The target is the preprotein translocase subunit SecB from Vibrio: MSKFDINLAELQSIRLSSSSFQVLDEDHLFEGGSIRFLCELTLFDDDKSKDNTPLEGKCSVNVRAIKPETKDQPLFEADYNYIVFFNVINHEVLFNLENRQRADYCLEKIYPLIREDLMSCFDRAGLRQIYLPFSFKVDED

The starting binder is a nanobody of 113 residues: QVQLQESGGGLVQAGGSLRLSCAASGNFSRIPRMGWYRQAPGKEREFVAAIYSDGYIKYADSVKGRFTISRDNAKNTVYLQMNSLKPEDTAVYYCASSNNEYWGQGTQVTVSS

The site is mostly a face of SecB's β-strands, spanning Leu38 to Leu43, Lys58 to Arg64 and Glu77 to Asn81, beside a helix carrying Asn99, Arg100 and Arg102. The nanobody's CDR1 loop runs along the first strand, CDR2 sits over target Leu38 and Arg64, and CDR3 reaches toward target Lys58 and Asn81. Residues are numbered sequentially along each chain, without an antibody scheme. Every structure and effect described here is computed by a model rather than measured.

## Round 1: two glycines and a leucine

S29G+S98G+E101L ranks better than the start and becomes the reference, the design on which further mutations are made. Binder Ser29 had hydrogen bonds to target Leu41 and Arg100, and binder Ser98 had one to target Glu40; both glycines only graze the surface. Position 101 trades a salt bridge with target Lys58 for contact with Asn81. Binder Gly26 and Asn27 gain hydrogen bonds, so added flexibility may let CDR1 settle differently.

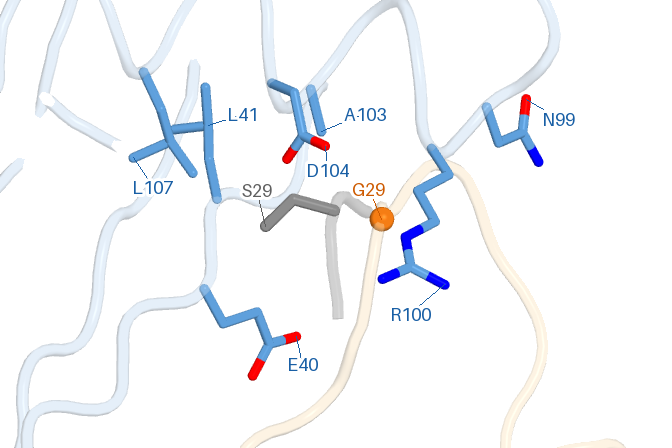
S29G near target Leu41, Asn99 and Arg100, with the old side chain in gray, the new residue in orange and the target in blue. These views use one predicted model apiece and draw its polar contacts as dashes; the discussion ignores those that don't recur across predictions.

## Round 2: moving the aromatic bulk

The predicted effect of F28G+G29A+L101W is negative. Removing the binder's Phe28 ring leaves little contact with target Thr42 at that position, and binder Ala29 only brushes target Arg100. The tryptophan spreads over target Lys58, Cys59 and Asn81, but binder Gln1 and Gly26 lose backbone hydrogen bonds, which may outweigh that gain.

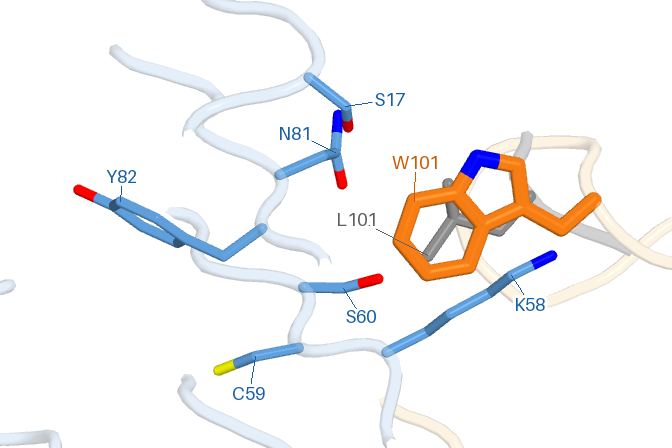
L101W beside target Lys58, Cys59 and Asn81.

## Round 3: positions 26 and 101

G26L+L101N is strongly disfavored by the calculation, which finds no reliable placement for the nanobody. In the reference, the binder's Gly26 backbone bonds to target Asn99, and its Leu101 rests against target Asn81. Glycine allows backbone shapes that leucine resists, a possible cause, though either mutation could be responsible.

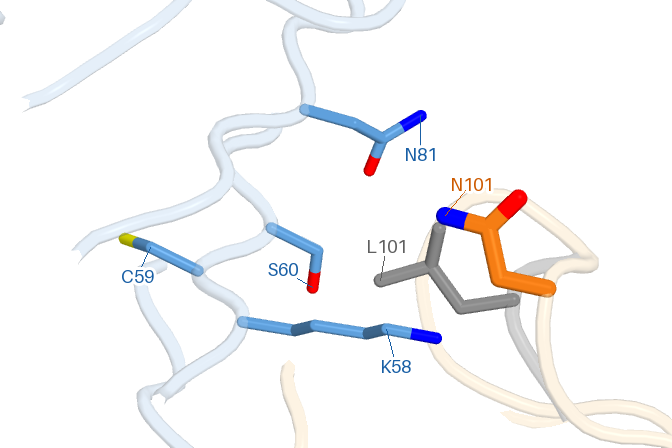
L101N laid onto the reference pose, near target Lys58, Ser60 and Asn81.

## Round 4: a shift in charge

R30S+N100G+L101D ranks far worse, with no dependable pose. The serine ends a close approach between like charges, binder Arg30 and target Arg100, but also removes the long side chain that packed there. Binder Asn100 had no stable partner, and the aspartate puts a charge where leucine met target Asn81. The individual costs cannot be separated.

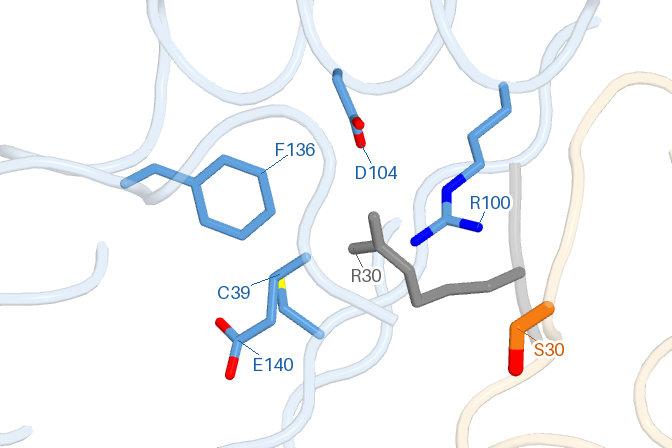
R30S superimposed on the reference pose, near target Arg100 and Asp104.

## Round 5: a leucine and two acids

P32L+N100D+L101E is predicted to be beneficial, and all three mutations enter the reference. Binder Pro32 touched target Leu38, Cys39 and Glu40. Leucine keeps those neighbors and reaches Ser60, Val61 and Asn62 on the next target strand. It also forms a backbone hydrogen bond to target Glu40, plausibly because it has the amide hydrogen that proline lacks. Binder Asp100 finds no lasting partner, while Glu101 restores the salt bridge to target Lys58.

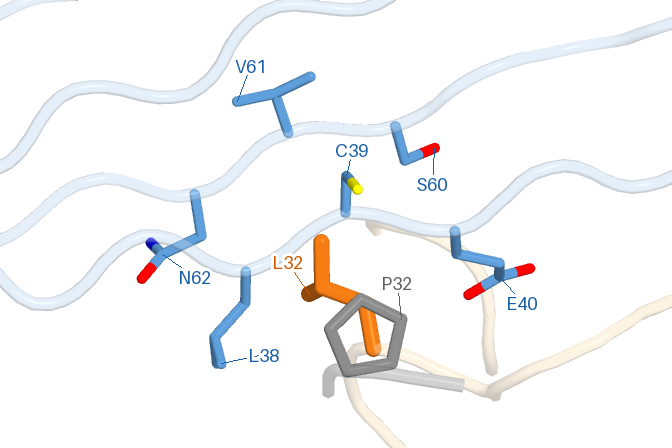
P32L among target Leu38, Glu40, Ser60 and Asn62.

## Round 6: positions 26 and 99

With G26Q+N99L, the nanobody is much less likely to bind, by the model. Binder position 26 loses its backbone bond to target Asn99, and neighboring Asn27 loses its bonds to target Leu43 and Arg102. In CDR3, the leucine lies against target Ser60, Asp79 and Asn81, but cannot make asparagine's hydrogen bond to the last of these. Polar anchoring appears to suffer in both loops.

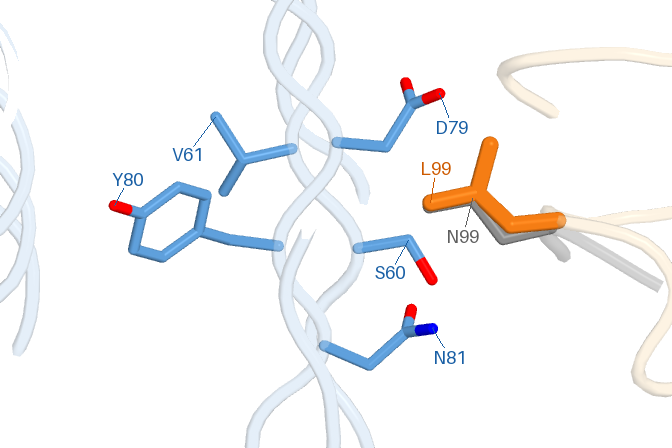
N99L next to target Ser60, Asp79 and Asn81.

## Round 7: a pair of leucines

The calculation favors I31L+E101L, making it the new reference. Binder Leu31 sits against target Glu40, which isoleucine only skimmed. Binder Leu101 replaces the salt bridge to target Lys58 with packing, a reasonable match for lysine's long hydrocarbon stem. The binder's Asn27 also recovers a hydrogen bond to the target's Phe44 backbone, lost in round 5.

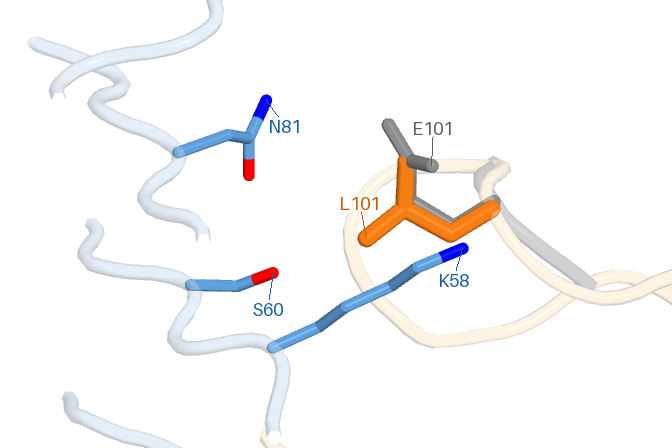
E101L with target Lys58, Ser60 and Asn81.

## Round 8: lysine at 32, with CDR3 changes

L32K+N99V+Y102S has a large negative predicted effect, and no trustworthy complex emerges. Lysine brings a charge to the spot where binder Leu32 nestles between two strands. Valine cannot reproduce the side-chain hydrogen bond to target Asn81, and serine lacks the ring and reach that binder Tyr102 used at target Thr42. Any of these could matter.

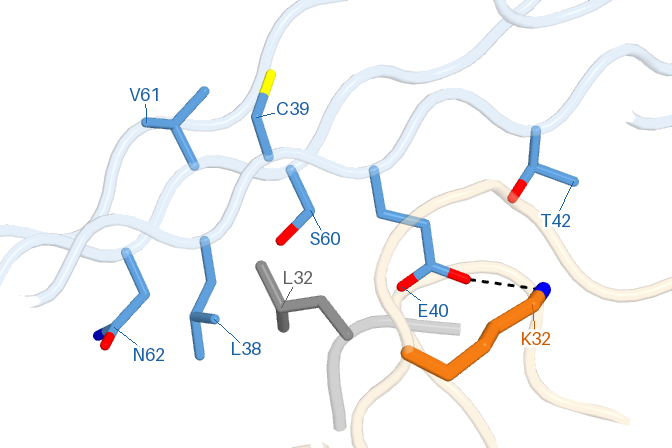
L32K amid target Leu38, Glu40 and Val61.

## Round 9: positions 31, 54 and 56

L31F+D54G+Y56K is predicted to be highly deleterious, leaving the pose uncertain. In the reference, binder Asp54 forms a salt bridge with target Arg64, while binder Tyr56 lies against Arg64 and Pro74 of the target. Removing the acid and adding lysine could turn attraction into repulsion. Phenylalanine may also crowd target Glu40.

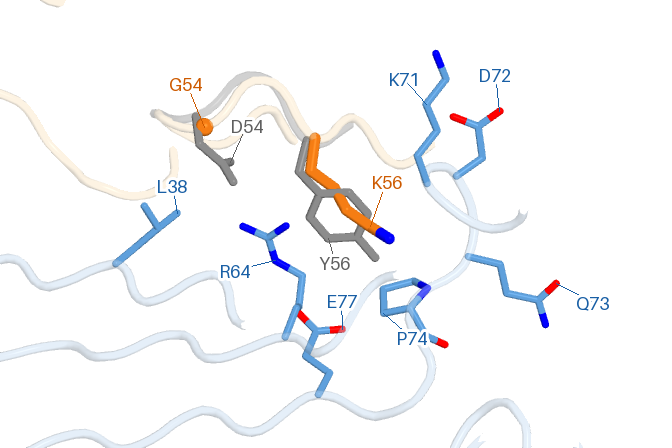
Y56K and D54G overlaid on the reference pose, near target Leu38, Arg64 and Pro74.

## Round 10: a lysine and a tyrosine

R30K+N99Y ranks worse. Binder Lys30 leaves a positive charge near target Arg100, as arginine did. Binder Tyr99 touches target Ser60 and hydrogen bonds to Asp79 instead of Asn81. Meanwhile, binder Leu101 moves from target Lys58 to Phe44, and binder Asn27 loses its bond to that phenylalanine's backbone. The new contacts apparently do not repay the old.

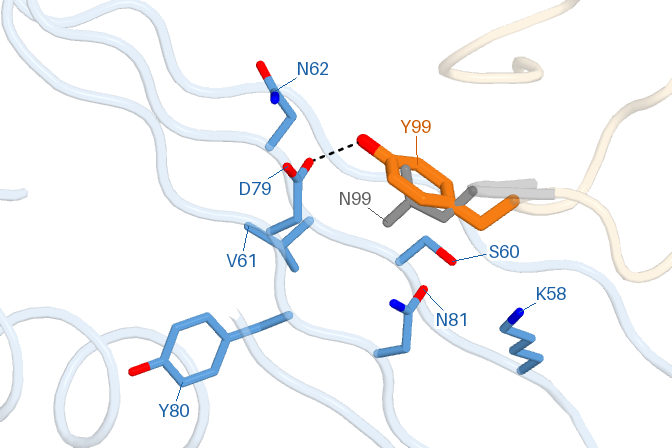
N99Y alongside target Ser60, Asp79 and Asn81.

## Round 11: a tyrosine and two glutamates

The calculation strongly disfavors R30Y+L32E+Y56E and cannot place the nanobody reliably. Tyrosine removes the like charge near target Arg100, but binder Glu32 would create another such pairing with target Glu40. Binder Glu56 might complement target Arg64, yet it gives up the ring that lay across that arginine and target Pro74.

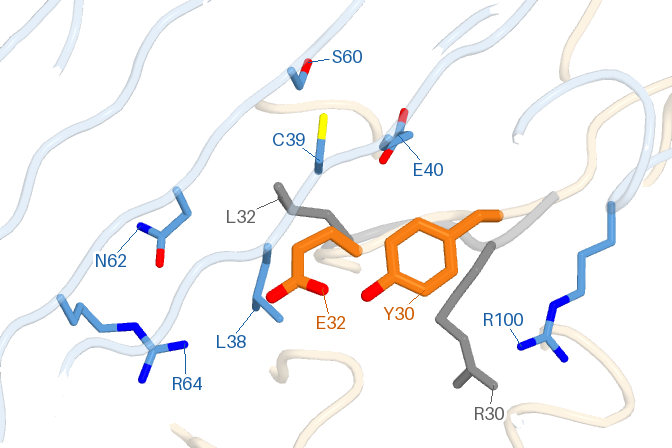
L32E and R30Y laid onto the reference pose, with target Leu38, Glu40 and Arg100.

## Round 12: positions 27, 52 and 53

For N27K+Y52L+S53G, the predicted effect is strongly negative. Binder Asn27 had hydrogen bonds to target Leu43, Phe44 and Arg102; lysine engages target Asn99 instead. The pose shifts, and the binder's first two residues lose their packing. Binder Leu52 still meets target Leu38 and Asn62, and position 53 remains peripheral, so position 27 is the likeliest cause, though it is not tested alone.

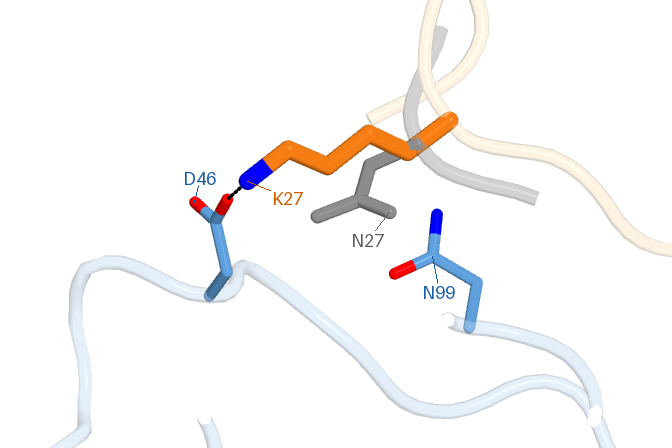
N27K near target Asp46 and Asn99, with the old binder laid onto the new pose.

## Round 13: larger side chains in CDR1

G26R+F28W+L32F ranks much worse. Binder Phe32 keeps leucine's contacts, but Trp28 fails to stay on target Thr42. Binder Arg26 swaps the backbone bond to target Asn99 for a salt bridge with Glu40. The nanobody shifts and its Asn27 loses backbone pairing with target Leu43, suggesting that a new salt bridge is poor compensation for a displaced loop.

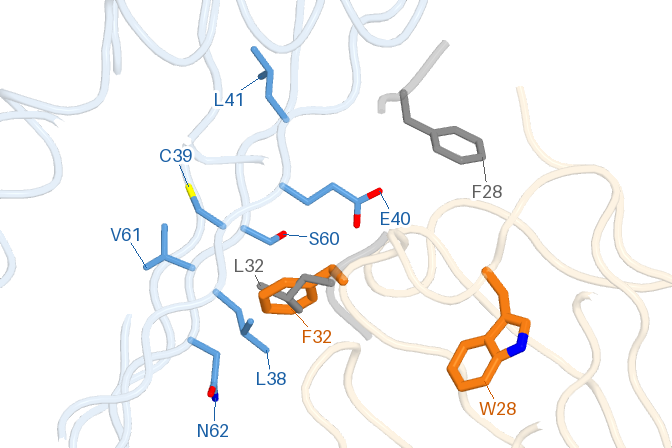
L32F and F28W with target Leu38, Glu40, Leu41 and Asn62.

## Round 14: isoleucine and glutamine

L31I+L101Q is predicted to be neutral, so the reference stays. Binder Ile31 again only skims target Glu40, while binder Gln101 exchanges packing against target Lys58 for hydrogen bonds to Ser60 and Asn81. Binder Arg30 gains a salt bridge to target Asp104. This variant differs from the round 5 design only by glutamine replacing glutamate at 101, indirect evidence that an uncharged residue suits that position.

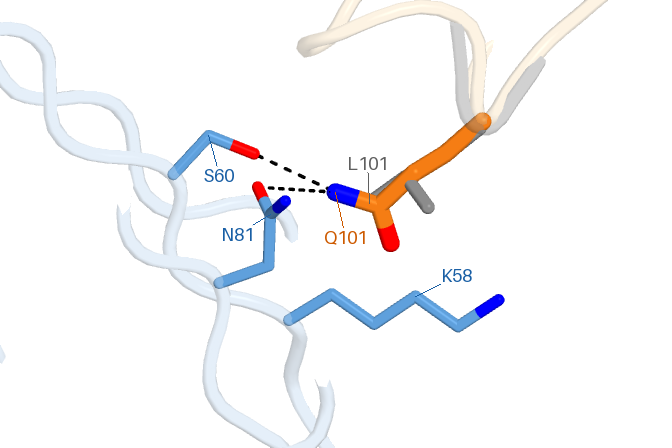
L101Q beside target Lys58, Ser60 and Asn81.

## Round 15: branched side chains and an acid

By the model, L32I+D54T+Y56E makes binding far less likely, and the pose is unresolved. Isoleucine branches closer to the backbone than leucine and may fit poorly between the target strands. In CDR2, the aspartate and tyrosine that met target Arg64 both disappear, and an acid at 56 does not rescue the combination.

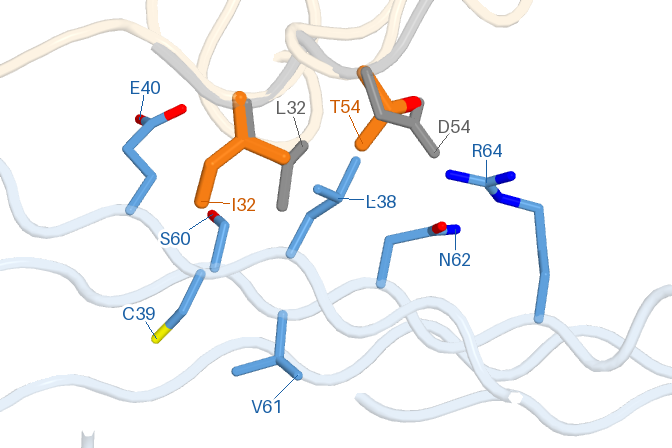
L32I and D54T superimposed on the reference pose, near target Leu38, Glu40 and Arg64.

## Round 16: two tyrosines and a threonine

N27Y+F28Y+D54T is heavily disfavored by the calculation, with no convincing docked arrangement. A bulky ring replaces the compact binder Asn27, probably disturbing its bonds to target Phe44 and Arg102. Binder position 28 adds a hydroxyl near target Thr42, and threonine cannot supply the charge that paired with target Arg64.

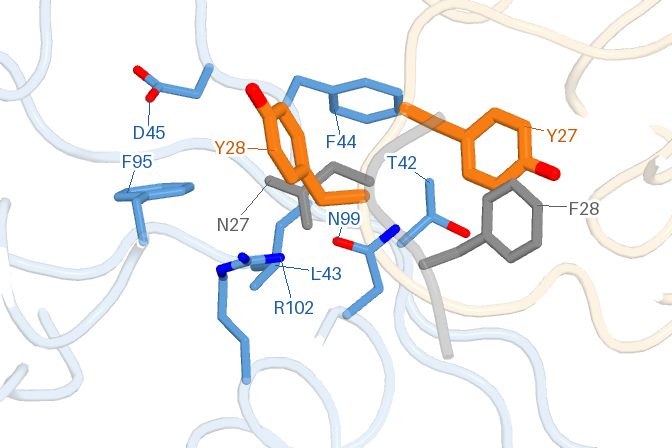
F28Y and N27Y near target Thr42, Leu43, Phe44 and Arg102.

## Round 17: positions 28, 54 and 56

F28L+D54T+Y56Q is predicted to be very deleterious and yields no settled pose. It removes the rings that covered target Thr42, Arg64 and Pro74, along with the salt bridge to that arginine. Every variant that replaces binder Asp54 ranks far worse, although each carries other mutations too.

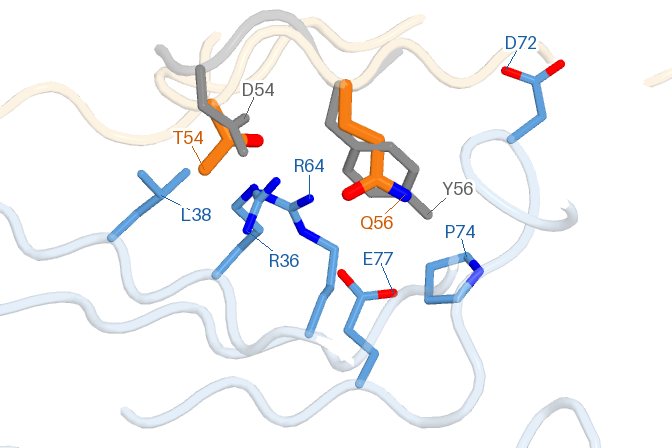
Y56Q and D54T overlaid on the reference pose, beside target Leu38, Arg64 and Pro74.

## Round 18: positions 30, 32 and 56

R30S+L32F+Y56D ranks far worse, without a credible pose to explain why. Binder Phe32 could keep its local contacts in round 13, though that variant also fared badly. Here it accompanies the loss of the binder's Arg30 near target Arg100 and of its Tyr56 ring against target Arg64 and Pro74.

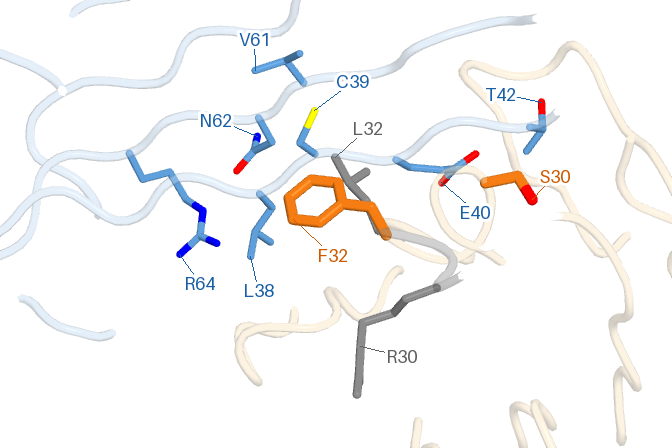
L32F and R30S laid onto the reference pose, with target Leu38, Glu40 and Asn62.

## What SecB wants from a binder

The best design is the round 7 reference, S29G+I31L+P32L+S98G+N100D+E101L, which ranks far better than the start and has a confidently predicted interface.

Its sequence is: QVQLQESGGGLVQAGGSLRLSCAASGNFGRLLRMGWYRQAPGKEREFVAAIYSDGYIKYADSVKGRFTISRDNAKNTVYLQMNSLKPEDTAVYYCASGNDLYWGQGTQVTVSS

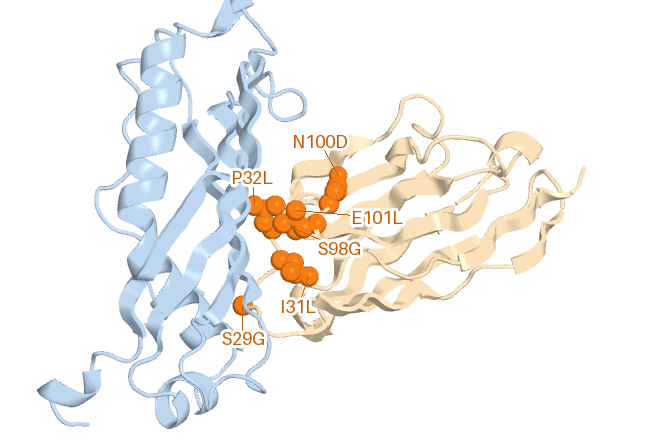
The final complex, with the target in pale blue, the binder in pale orange and side chains that differ from the start as orange spheres.

The predictions favor a binder that pairs its backbone with target Leu43 through Gln1 and Asn27, with glycine at 26 and the Asn27 side chain supporting nearby hydrogen bonds. Binder Val2, Phe28 and Tyr102 cover target Thr42. Leucine at 31 rests on target Glu40, and leucine at 32 spans two target strands. In CDR2, the preferred arrangement is an acid at 54 and an aromatic ring at 56 around target Arg64, with binder Tyr52 on target Leu38 and binder Lys58 paired with target Glu77. In CDR3, it is asparagine at 99, bonded to target Asn81, and leucine or glutamine at 101.

The calculation disfavors designs with bulky residues at binder positions 26 and 27, charged, β-branched or aromatic residues at 32, or replacements for Phe28, Asp54, Tyr56 and Asn99. Because the mutations come in groups, these preferences are inferences, but together they favor adding close packing while preserving the backbone pairing along target Leu43.